# Mutating a minibinder against a nucleotidyltransferase domain-containing protein

The target was a nucleotidyltransferase domain-containing protein from Actinomycetota.

Target sequence: MRPAAVLERRRAERAGLLASARAFVARLPDALGLRAVAVFGSVARGDFNVWSDVDVLIVAEGLSDDYWSRLAALGDVPSGIEPVVWTSSEWSRQRARGNPIALEAERHGVWLVGSPEQLAV

Starting minibinder: SEDEKERRFLIQESVYRQKRKGSRLVEKFLKELEEIGEEELSEELREKKRRVIELARRKNDFVAEFVRRGFTASPEAYREFEDIVRQLRELIEQ

Computed backbone of the complex, before any changes:
């Protein structure tokens, strides 16, 4: 396969993965109090492979303190989507502490809803 | 303390994410083998399938015990769990 054809296939693959994340975000329940969403990780960076999940950071306000219960509140999570679900307060704290997910989202994230600047206020 | 509460939350997050990633790898792998057909599997793929199933079972056993114990485990159990998930990734992703 020629190098140009490989790059075009890679771009199309990434675009499809991002489209699946957008579709997932469109179906998130209003009750979450959604503030922001970013795709992060290998898909956002572009170094994904055929086995990679789409890592999606969700910042919302209507969340349980129990992480396992938070996932139930998302509703149906499609195969291949890996959510991380934080409150605005948790985002701020993890960002201040240098949590790799927060740093990745700020540096390489594809923000589907909101932005890191909007979360800072 | 708030630091301890946050630490426990992040451990639950880590275990849950690793559980999901491992389960999806196994499911995707087994679906691909099912599409090939059991009779068509090479001996190498049959052996890999057996290893993946055993590792998946051990992964599920850790998670069940982790939940049963109130979202905690010994340091040795955490290390074993992480190694299981790493082995699954290595076997499936090559």
């Amino acid at each position: 396969m020629r190098p140009a054809a490989v790059l075009e296939r890679r771009r199309a693959e990434r675009a499809g993965l991002l489209a699946s994340a957008r579709a997932f975000v469109a179906r998130l329940p209003d009750a979450l109090g959604l503030r922001a969403v970013a795709v992060f990780g290998s898909v956002a960076r572009g170094d994904f492979n055929v086995w990679s999940d789409v890592d999606v950071l969700i910042v919302a306000e209507g969340l349980s303190d129990d992480y396992w219960s938070r996932l139930a509140a998302l509703g149906d999570v499609p195969s291949g989507i890996e959510p991380v679900v934080w409150t605005s307060s948790e985002w701020s704290r993890q960002r201040a502490r240098g949590n790799p997910i927060a740093l990745e989202a700020e540096r390489h994230g594809v923000w589907l809803v909101g932005s890191p600047e909007q979360l800072a206020v | 303390s708030e630091d301890e509460k946050e630490r426990r939350f992040l451990i639950q997050e880590s275990v849950y994410r690793q559980k999901r990633k491992g389960s999806r790898l196994v499911e995707k792998f087994l679906k691909e083998l099912e599409e090939i057909g059991e009779e068509e599997l090479s001996e190498e793929l049959r052996e890999k399938k057996r290893r993946v199933i055993e590792l998946a079972r051990r992964k599920n056993d850790f998670v069940a015990e982790f939940v049963r114990r109130g979202f905690t485990a010994s340091p040795e159990a955490y290390r074993e769990f992480e190694d299981i998930v790493r082995q699954l990734r290595e076997l499936i992703e090559q």

However plausible they seem, the structures and binding effects below were all computed, not measured.

## 1. Glu6Asp

Glu6Asp left the modelled interaction essentially unchanged. In the binder's first helix, Glu6 formed salt bridges with the target's Arg93 and Arg97, rested against the latter, and hydrogen-bonded to the target's Gln94. Aspartate did all the same things, suggesting that these flexible partners could accommodate a shorter acid. The starting design remained the parent sequence.

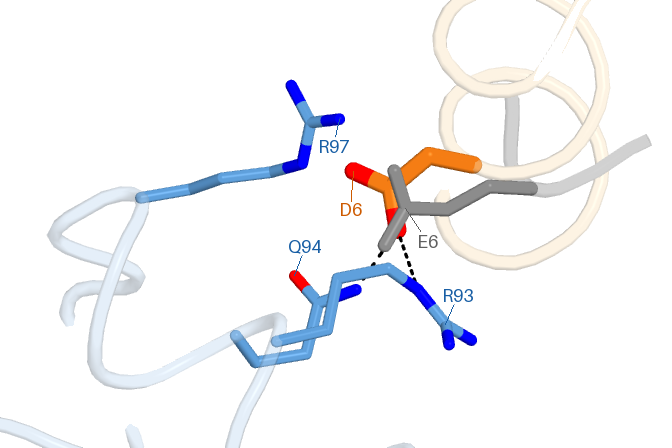
Glu6Asp, with the old side chain in gray, the new one in orange, and the target's Arg93, Gln94 and Arg97 in blue. Dashes in these pictures mark polar contacts in a single prediction; the description keeps to bonds found in a majority of the models.

## 2. Arg17Asn + Phe71Trp

Arg17Asn + Phe71Trp was expected to reduce affinity, and neither mutation was kept. Arg17, in the first helix, had formed a salt bridge with the target's Asp55 and lain against its Val84, while Phe71, in a binder loop, had touched the target's Trp68. The variant could not be placed reliably on the target. Asparagine lacks arginine's reach and charge, which offered one explanation, but the bulkier tryptophan could also have contributed.

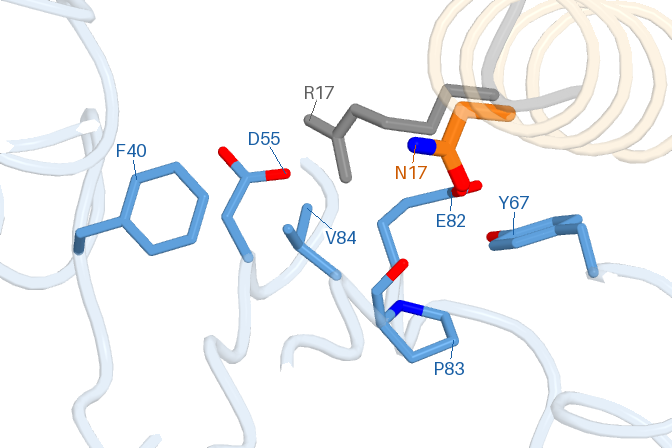
Arg17Asn near the target's Phe40, Asp55, Glu82 and Val84.

## 3. Glu93Met

With Glu93Met, predicted affinity stayed about the same. The binder's Glu93, in the third helix, leaned on Trp51 in a target loop, and methionine did likewise. Either side chain can lay its carbon atoms against an indole ring, which apparently sufficed in this parent sequence. Glutamate was retained.

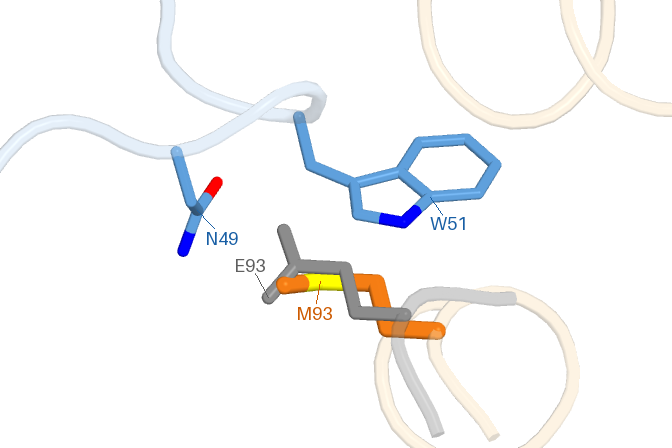
Glu93Met beside the target's Asn49 and Trp51.

## 4. Arg20Lys

The modelled interaction got weaker with Arg20Lys, which was discarded. From the first helix, Arg20 had lain along the target's Glu82, formed a salt bridge with it, and hydrogen-bonded to the backbone of the neighboring Ile81. Lysine preserved the charge, yet gave no dependable binding pose. The site probably needed arginine's broad guanidinium group, which can donate hydrogen bonds in several directions at once.

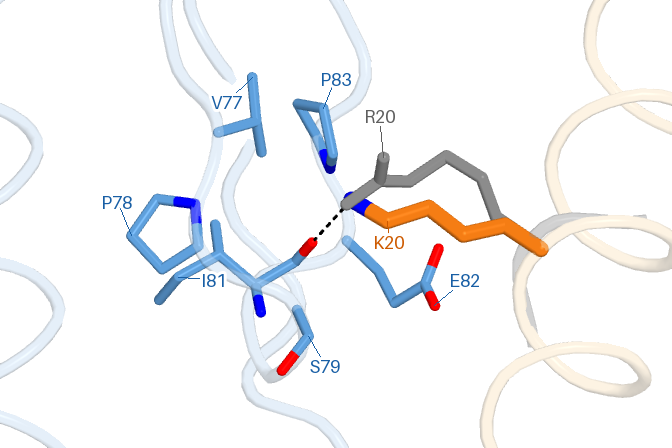
Arg20Lys with the target's Ile81, Glu82 and Pro83.

## 5. Gly22Ser + Asp83Ser

Gly22Ser + Asp83Ser was expected to enhance affinity greatly, and this variant became the parent sequence. Neither position, in the first and third helices respectively, made lasting contact with the target before or after.

The interface shifted elsewhere. The binder's Arg17 gained packing against the target's Phe40 and Glu82. Meanwhile, the binder's Glu6 lost its hydrogen bond to Gln94 and its packing on Arg97 and came near the like-charged Glu90, all on the target, and the binder's Gln12 left the target's Trp68.

These mixed changes did not readily explain so large a gain. Replacing a flexible glycine may have steadied the first helix, but the two mutations were never tested separately.

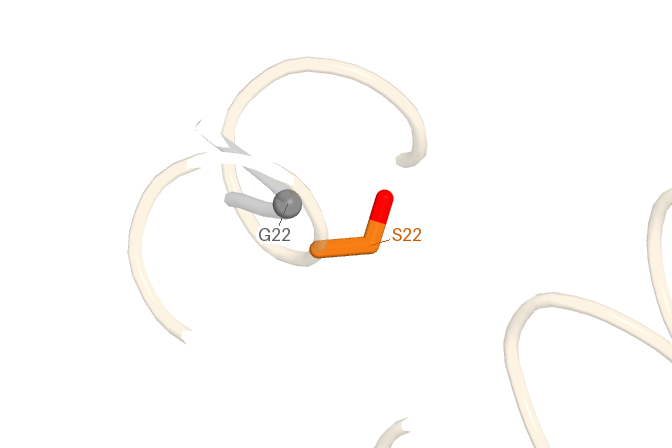
Gly22Ser, with no target residue close enough to be drawn.

## 6. Arg17Tyr + Arg20His

Arg17Tyr + Arg20His made the modelled interaction much weaker and was rejected. In the new parent sequence, Arg17 paired with the target's Asp55 and lay against its Phe40, Glu82 and Val84. Arg20 paired with Glu82 and hydrogen-bonded to the target's Tyr67. No trustworthy pose emerged for the variant. Replacing both flexible cations with rigid, largely neutral rings presumably left the target's acids without partners, though each mutation's share was unknown.

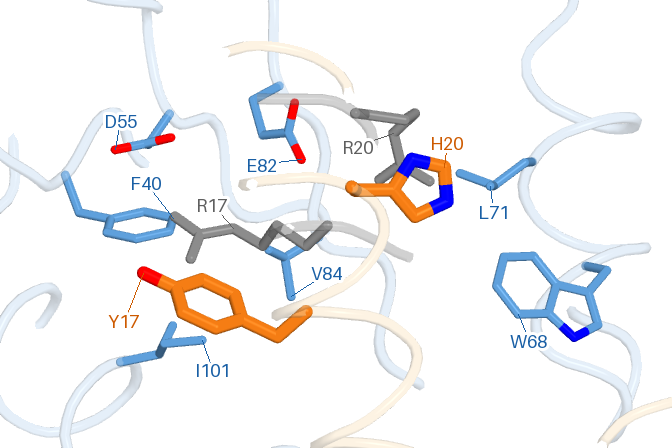
Arg17Tyr + Arg20His among the target's Phe40, Asp55, Trp68, Glu82 and Val84.

## 7. Phe71Tyr

Predicted affinity fell with Phe71Tyr, so phenylalanine stayed. In this parent sequence, the binder's loop residue Phe71 had no persistent target contact, whereas tyrosine reached the target's Trp68.

Elsewhere, the binder's Glu6 regained its hydrogen bond to the target's Gln94, and the binder's Phe9 added packing on the target's Trp86 and Glu90. However, the binder's Gln12 and Arg17 lost touch with the target's Tyr67 and Phe40, respectively. The contacts gave no clear reason for the decline, and a new aromatic contact did not guarantee a better design.

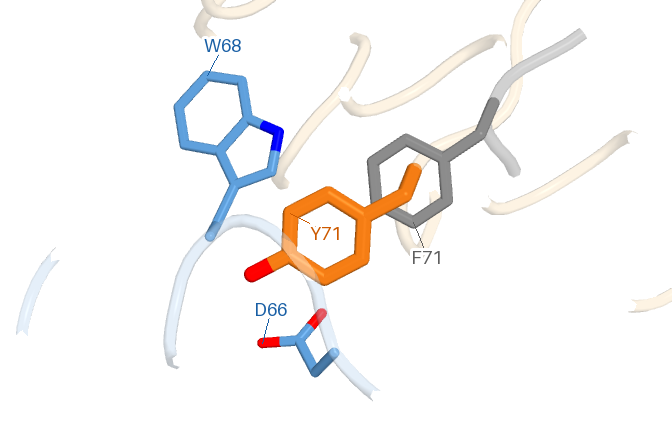
Phe71Tyr next to the target's Asp66 and Trp68.

## 8. Glu93Met

Made in the current parent sequence, Glu93Met was expected to reduce affinity sharply and was dropped. The binder's Glu93 now hydrogen-bonded to the target's Asn49 as well as touching Trp51 in the same loop. Methionine kept only the Trp51 contact, and the binder's Arg17 also lost its packing on the target's Phe40 and Glu82. New contacts from the binder's Glu6, Tyr16 and Arg20 did not compensate.

The same mutation had been neutral in variant 3, when glutamate had no such hydrogen bond to lose. That difference may explain why its cost depended on the parent sequence.

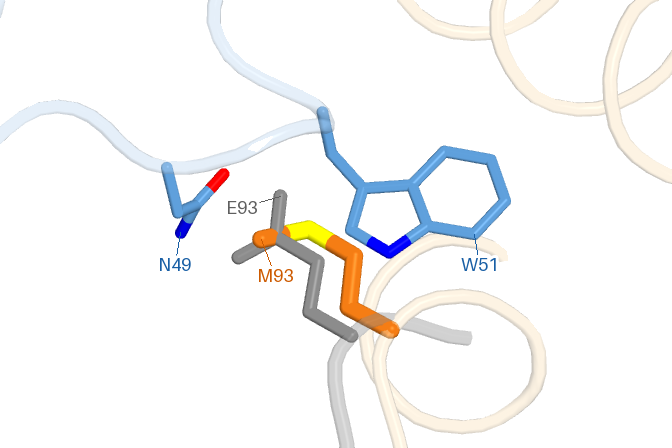
Glu93Met with the target's Asn49 and Trp51.

## 9. Arg20Met

Arg20Met weakened the modelled interaction severely and was not carried forward. The binder's Arg20 had tied together the target's Tyr67 and Glu82, through a hydrogen bond and a salt bridge, while the methionine variant had no reliable pose. Methionine can imitate arginine's hydrocarbon stem but not its polar tip. Together with the lysine result, this suggested that neither length nor charge alone was enough.

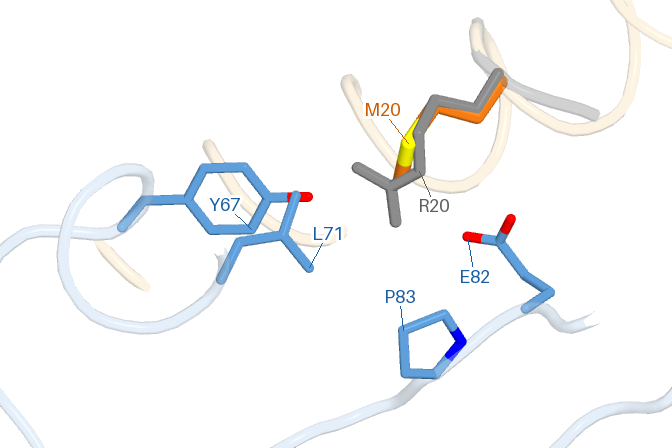
Arg20Met laid onto the parent sequence's pose, near the target's Tyr67, Leu71, Glu82 and Pro83.

## 10. Arg17Leu

A large loss of affinity was predicted for Arg17Leu, and the parent sequence stood. Leucine might have suited the target's hydrophobic Phe40 and Val84, which the binder's Arg17 touched, but it could not replace the salt bridge to the target's Asp55. Its placement on the target was too uncertain to assign contacts. This single mutation showed that losing Arg17 was damaging by itself, probably because the site combined nonpolar surface with negative charge.

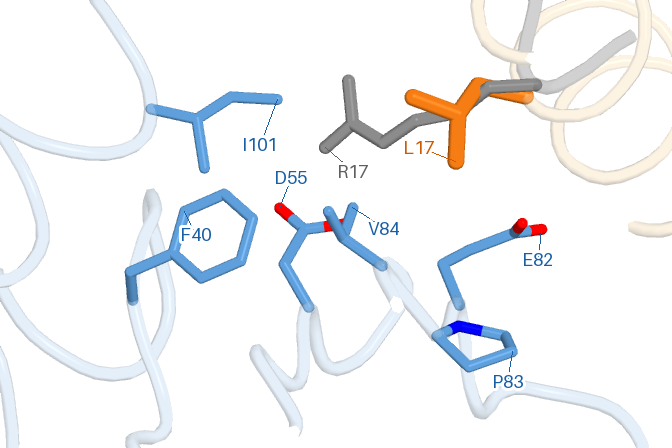
Arg17Leu facing the target's Phe40, Asp55, Glu82 and Val84.

## 11. Tyr16Met

The modelled interaction got stronger with Tyr16Met, which joined the parent sequence. Tyr16, in the binder's first helix, had rested against Tyr67 and Trp68 on a target helix. Methionine kept both partners, and the binder's Glu6 recovered its hydrogen bond to the target's Gln94. A flexible, sulfur-containing side chain often fits well against aromatic rings, so it may have settled here more comfortably than the rigid tyrosine.

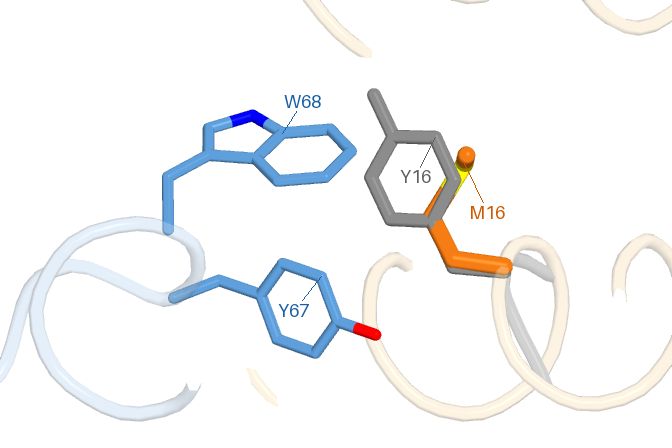
Tyr16Met against the target's Tyr67 and Trp68.

## 12. Arg17Gln

Arg17Gln was expected to reduce affinity substantially and was set aside. Where the binder's arginine had packed and formed a salt bridge, glutamine only grazed the target's Asp55, Tyr67, Glu82, Val84 and Ile101. Other links also disappeared: the binder's Lys21 lost its salt bridge to the target's Asp53, and the binder's Glu93 lost its hydrogen bond to the target's Asn49. A shorter, neutral side chain apparently could not anchor this region, even though it was polar.

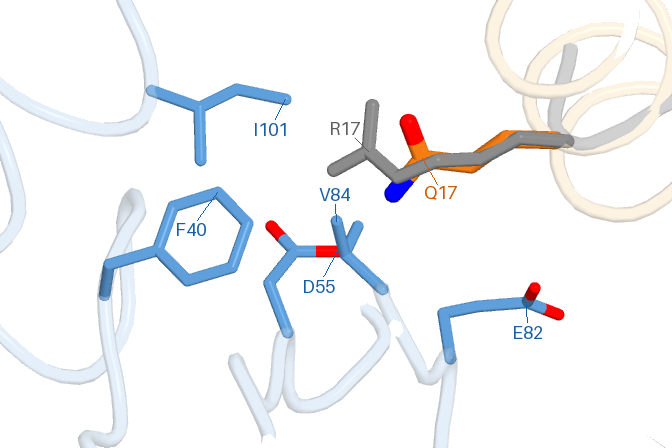
Arg17Gln with the target's Phe40, Asp55, Glu82, Val84 and Ile101.

## 13. Gln12Val + Arg17Trp

With Gln12Val + Arg17Trp, the modelled interaction became far weaker, and both mutations were discarded. Gln12, in the first helix, had touched the target's Tyr67, and Arg17 had bridged to the target's Asp55. The variant did not settle into a credible pose. The earlier single mutations made the loss of Arg17 the likelier cause, so little could be concluded about valine at position 12.

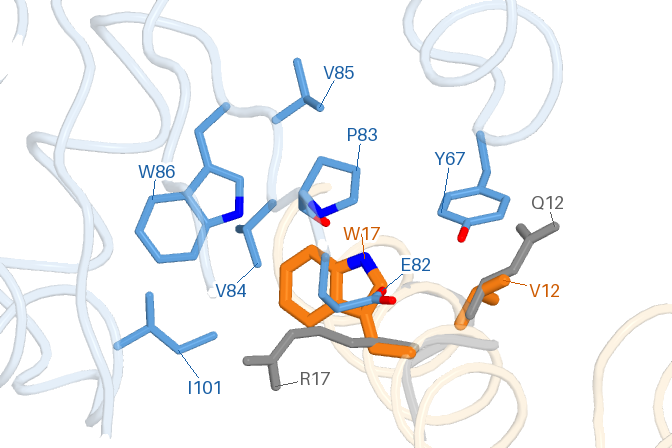
Gln12Val + Arg17Trp laid onto the parent sequence's pose, near the target's Tyr67, Glu82, Val84 and Trp86.

## 14. Gln12Ile

Gln12Ile was expected to enhance affinity and was adopted into the parent sequence. Like the glutamine it replaced, the binder's isoleucine lay against the target's Tyr67. The partner was unchanged, so the gain plausibly came from exchanging a polar amide for a hydrophobic surface better suited to an aromatic ring. It also sat one helical turn from the binder's Met16, extending a nonpolar patch.

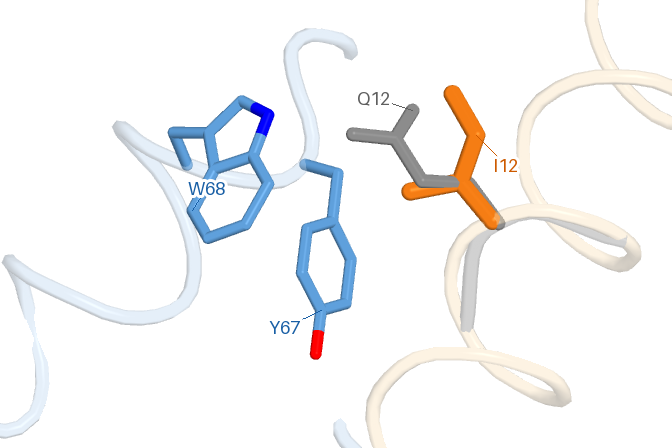
Gln12Ile beside the target's Tyr67 and Trp68.

## 15. Ser23Thr + Phe71Tyr

Ser23Thr + Phe71Tyr made no appreciable difference to predicted affinity, and neither was kept. Position 23, in the binder's first helix, had no sustained target contact with either side chain. The binder's Phe71 now touched the target's Trp68, and tyrosine preserved that packing while adding a hydrogen bond to it.

Phe71Tyr had been unfavorable in variant 7, but both the parent sequence and the accompanying mutation differed here. In neither setting did the variant carrying tyrosine offer an advantage.

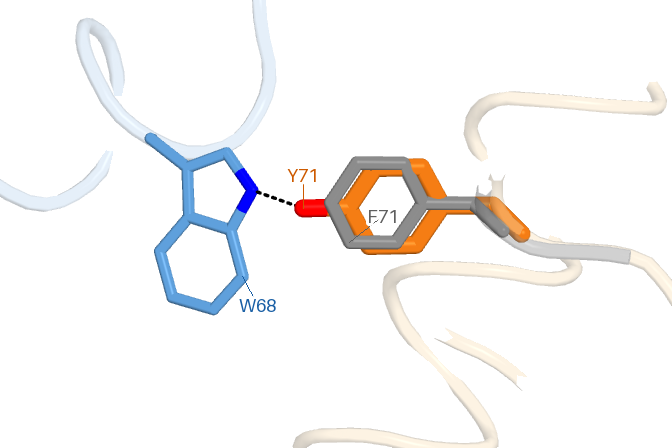
Phe71Tyr next to the target's Trp68.

## 16. Leu45Glu

The modelled interaction was about as strong with Leu45Glu as without it, and leucine was retained. This position in the binder's second helix did not steadily engage the target with either residue. Its separation from the interface probably explained why even a switch from hydrophobic to charged mattered little.

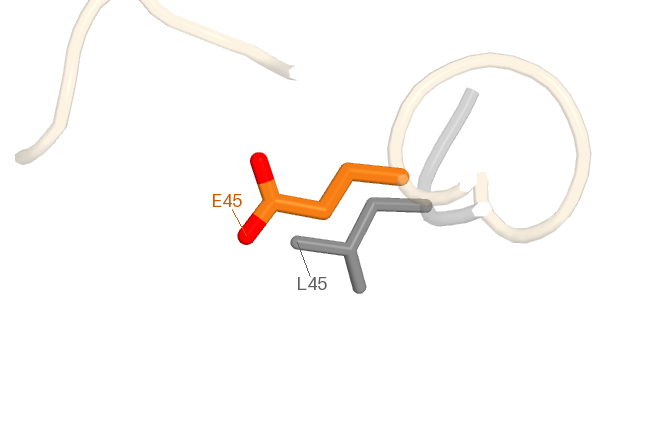
Leu45Glu, with no target residue near enough to be shown.

## 17. Arg24Glu

Arg24Glu was expected to reduce affinity markedly and was rejected. Arg24, in the binder's first helix, had formed salt bridges with the target's Asp53 and Glu82. Glutamate lost both and placed a negative charge near Glu82, although it found a hydrogen bond to the backbone of the target's Gly80.

The binder's Arg17 also slipped off the target's Phe40, and added contacts from the binder's Lys21 and Ile92 did not offset the losses. Turning attraction into repulsion at this acidic patch was the likely cause.

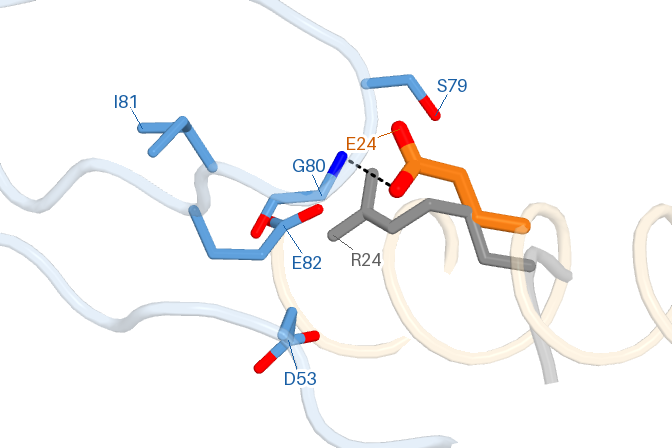
Arg24Glu near the target's Asp53, Gly80 and Glu82.

## The final design and the target's preferences

The best design was variant 14, carrying Gln12Ile + Tyr16Met + Gly22Ser + Asp83Ser. Its predicted affinity was far higher than that of the starting design, and its interface was modelled with confidence.

Final sequence: SEDEKERRFLIIESVMRQKRKSSRLVEKFLKELEEIGEEELSEELREKKRRVIELARRKNDFVAEFVRRGFTASPEAYREFESIVRQLRELIEQ

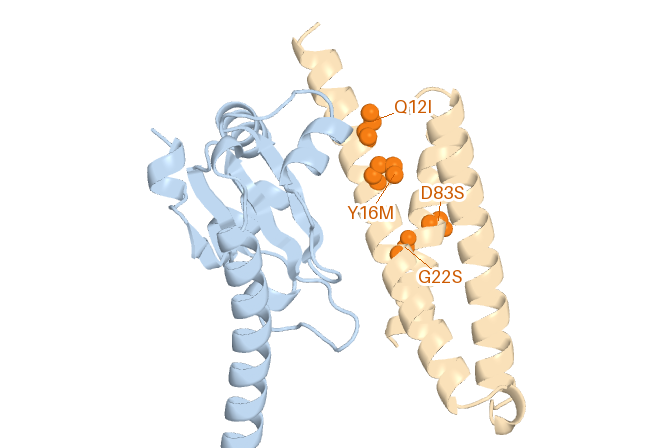
The final complex, with the target in pale blue, the binder in pale orange, and side chains that differ from the start as orange spheres.

The predictions favored a binder whose first helix presented Arg17, Arg20, Lys21 and Arg24 to the target's acidic Asp53, Asp55 and Glu82. Arginine was preferred at 17 and 20 over every alternative tried, probably because it combined reach, packing and a charged, hydrogen-bonding tip.

Against the target's Tyr67 and Trp68, they favored nonpolar side chains: isoleucine at binder position 12 and methionine at 16, flanked by Phe9 and Phe71. The target's Trp51 was covered by the binder's Leu25, Lys28, Phe29, Glu32, Ile92 and Glu93, of which only Glu93 was varied, with glutamate the safer choice. An acid at binder position 6 complemented the target's Arg93 and Arg97, and the serines at binder positions 22 and 83 were favored as a pair despite lying outside the interface.

The predictions argued against enlarging the binder's Phe71, which brought no benefit, and above all against replacing its Arg17 or Arg20 or putting a negative charge at position 24.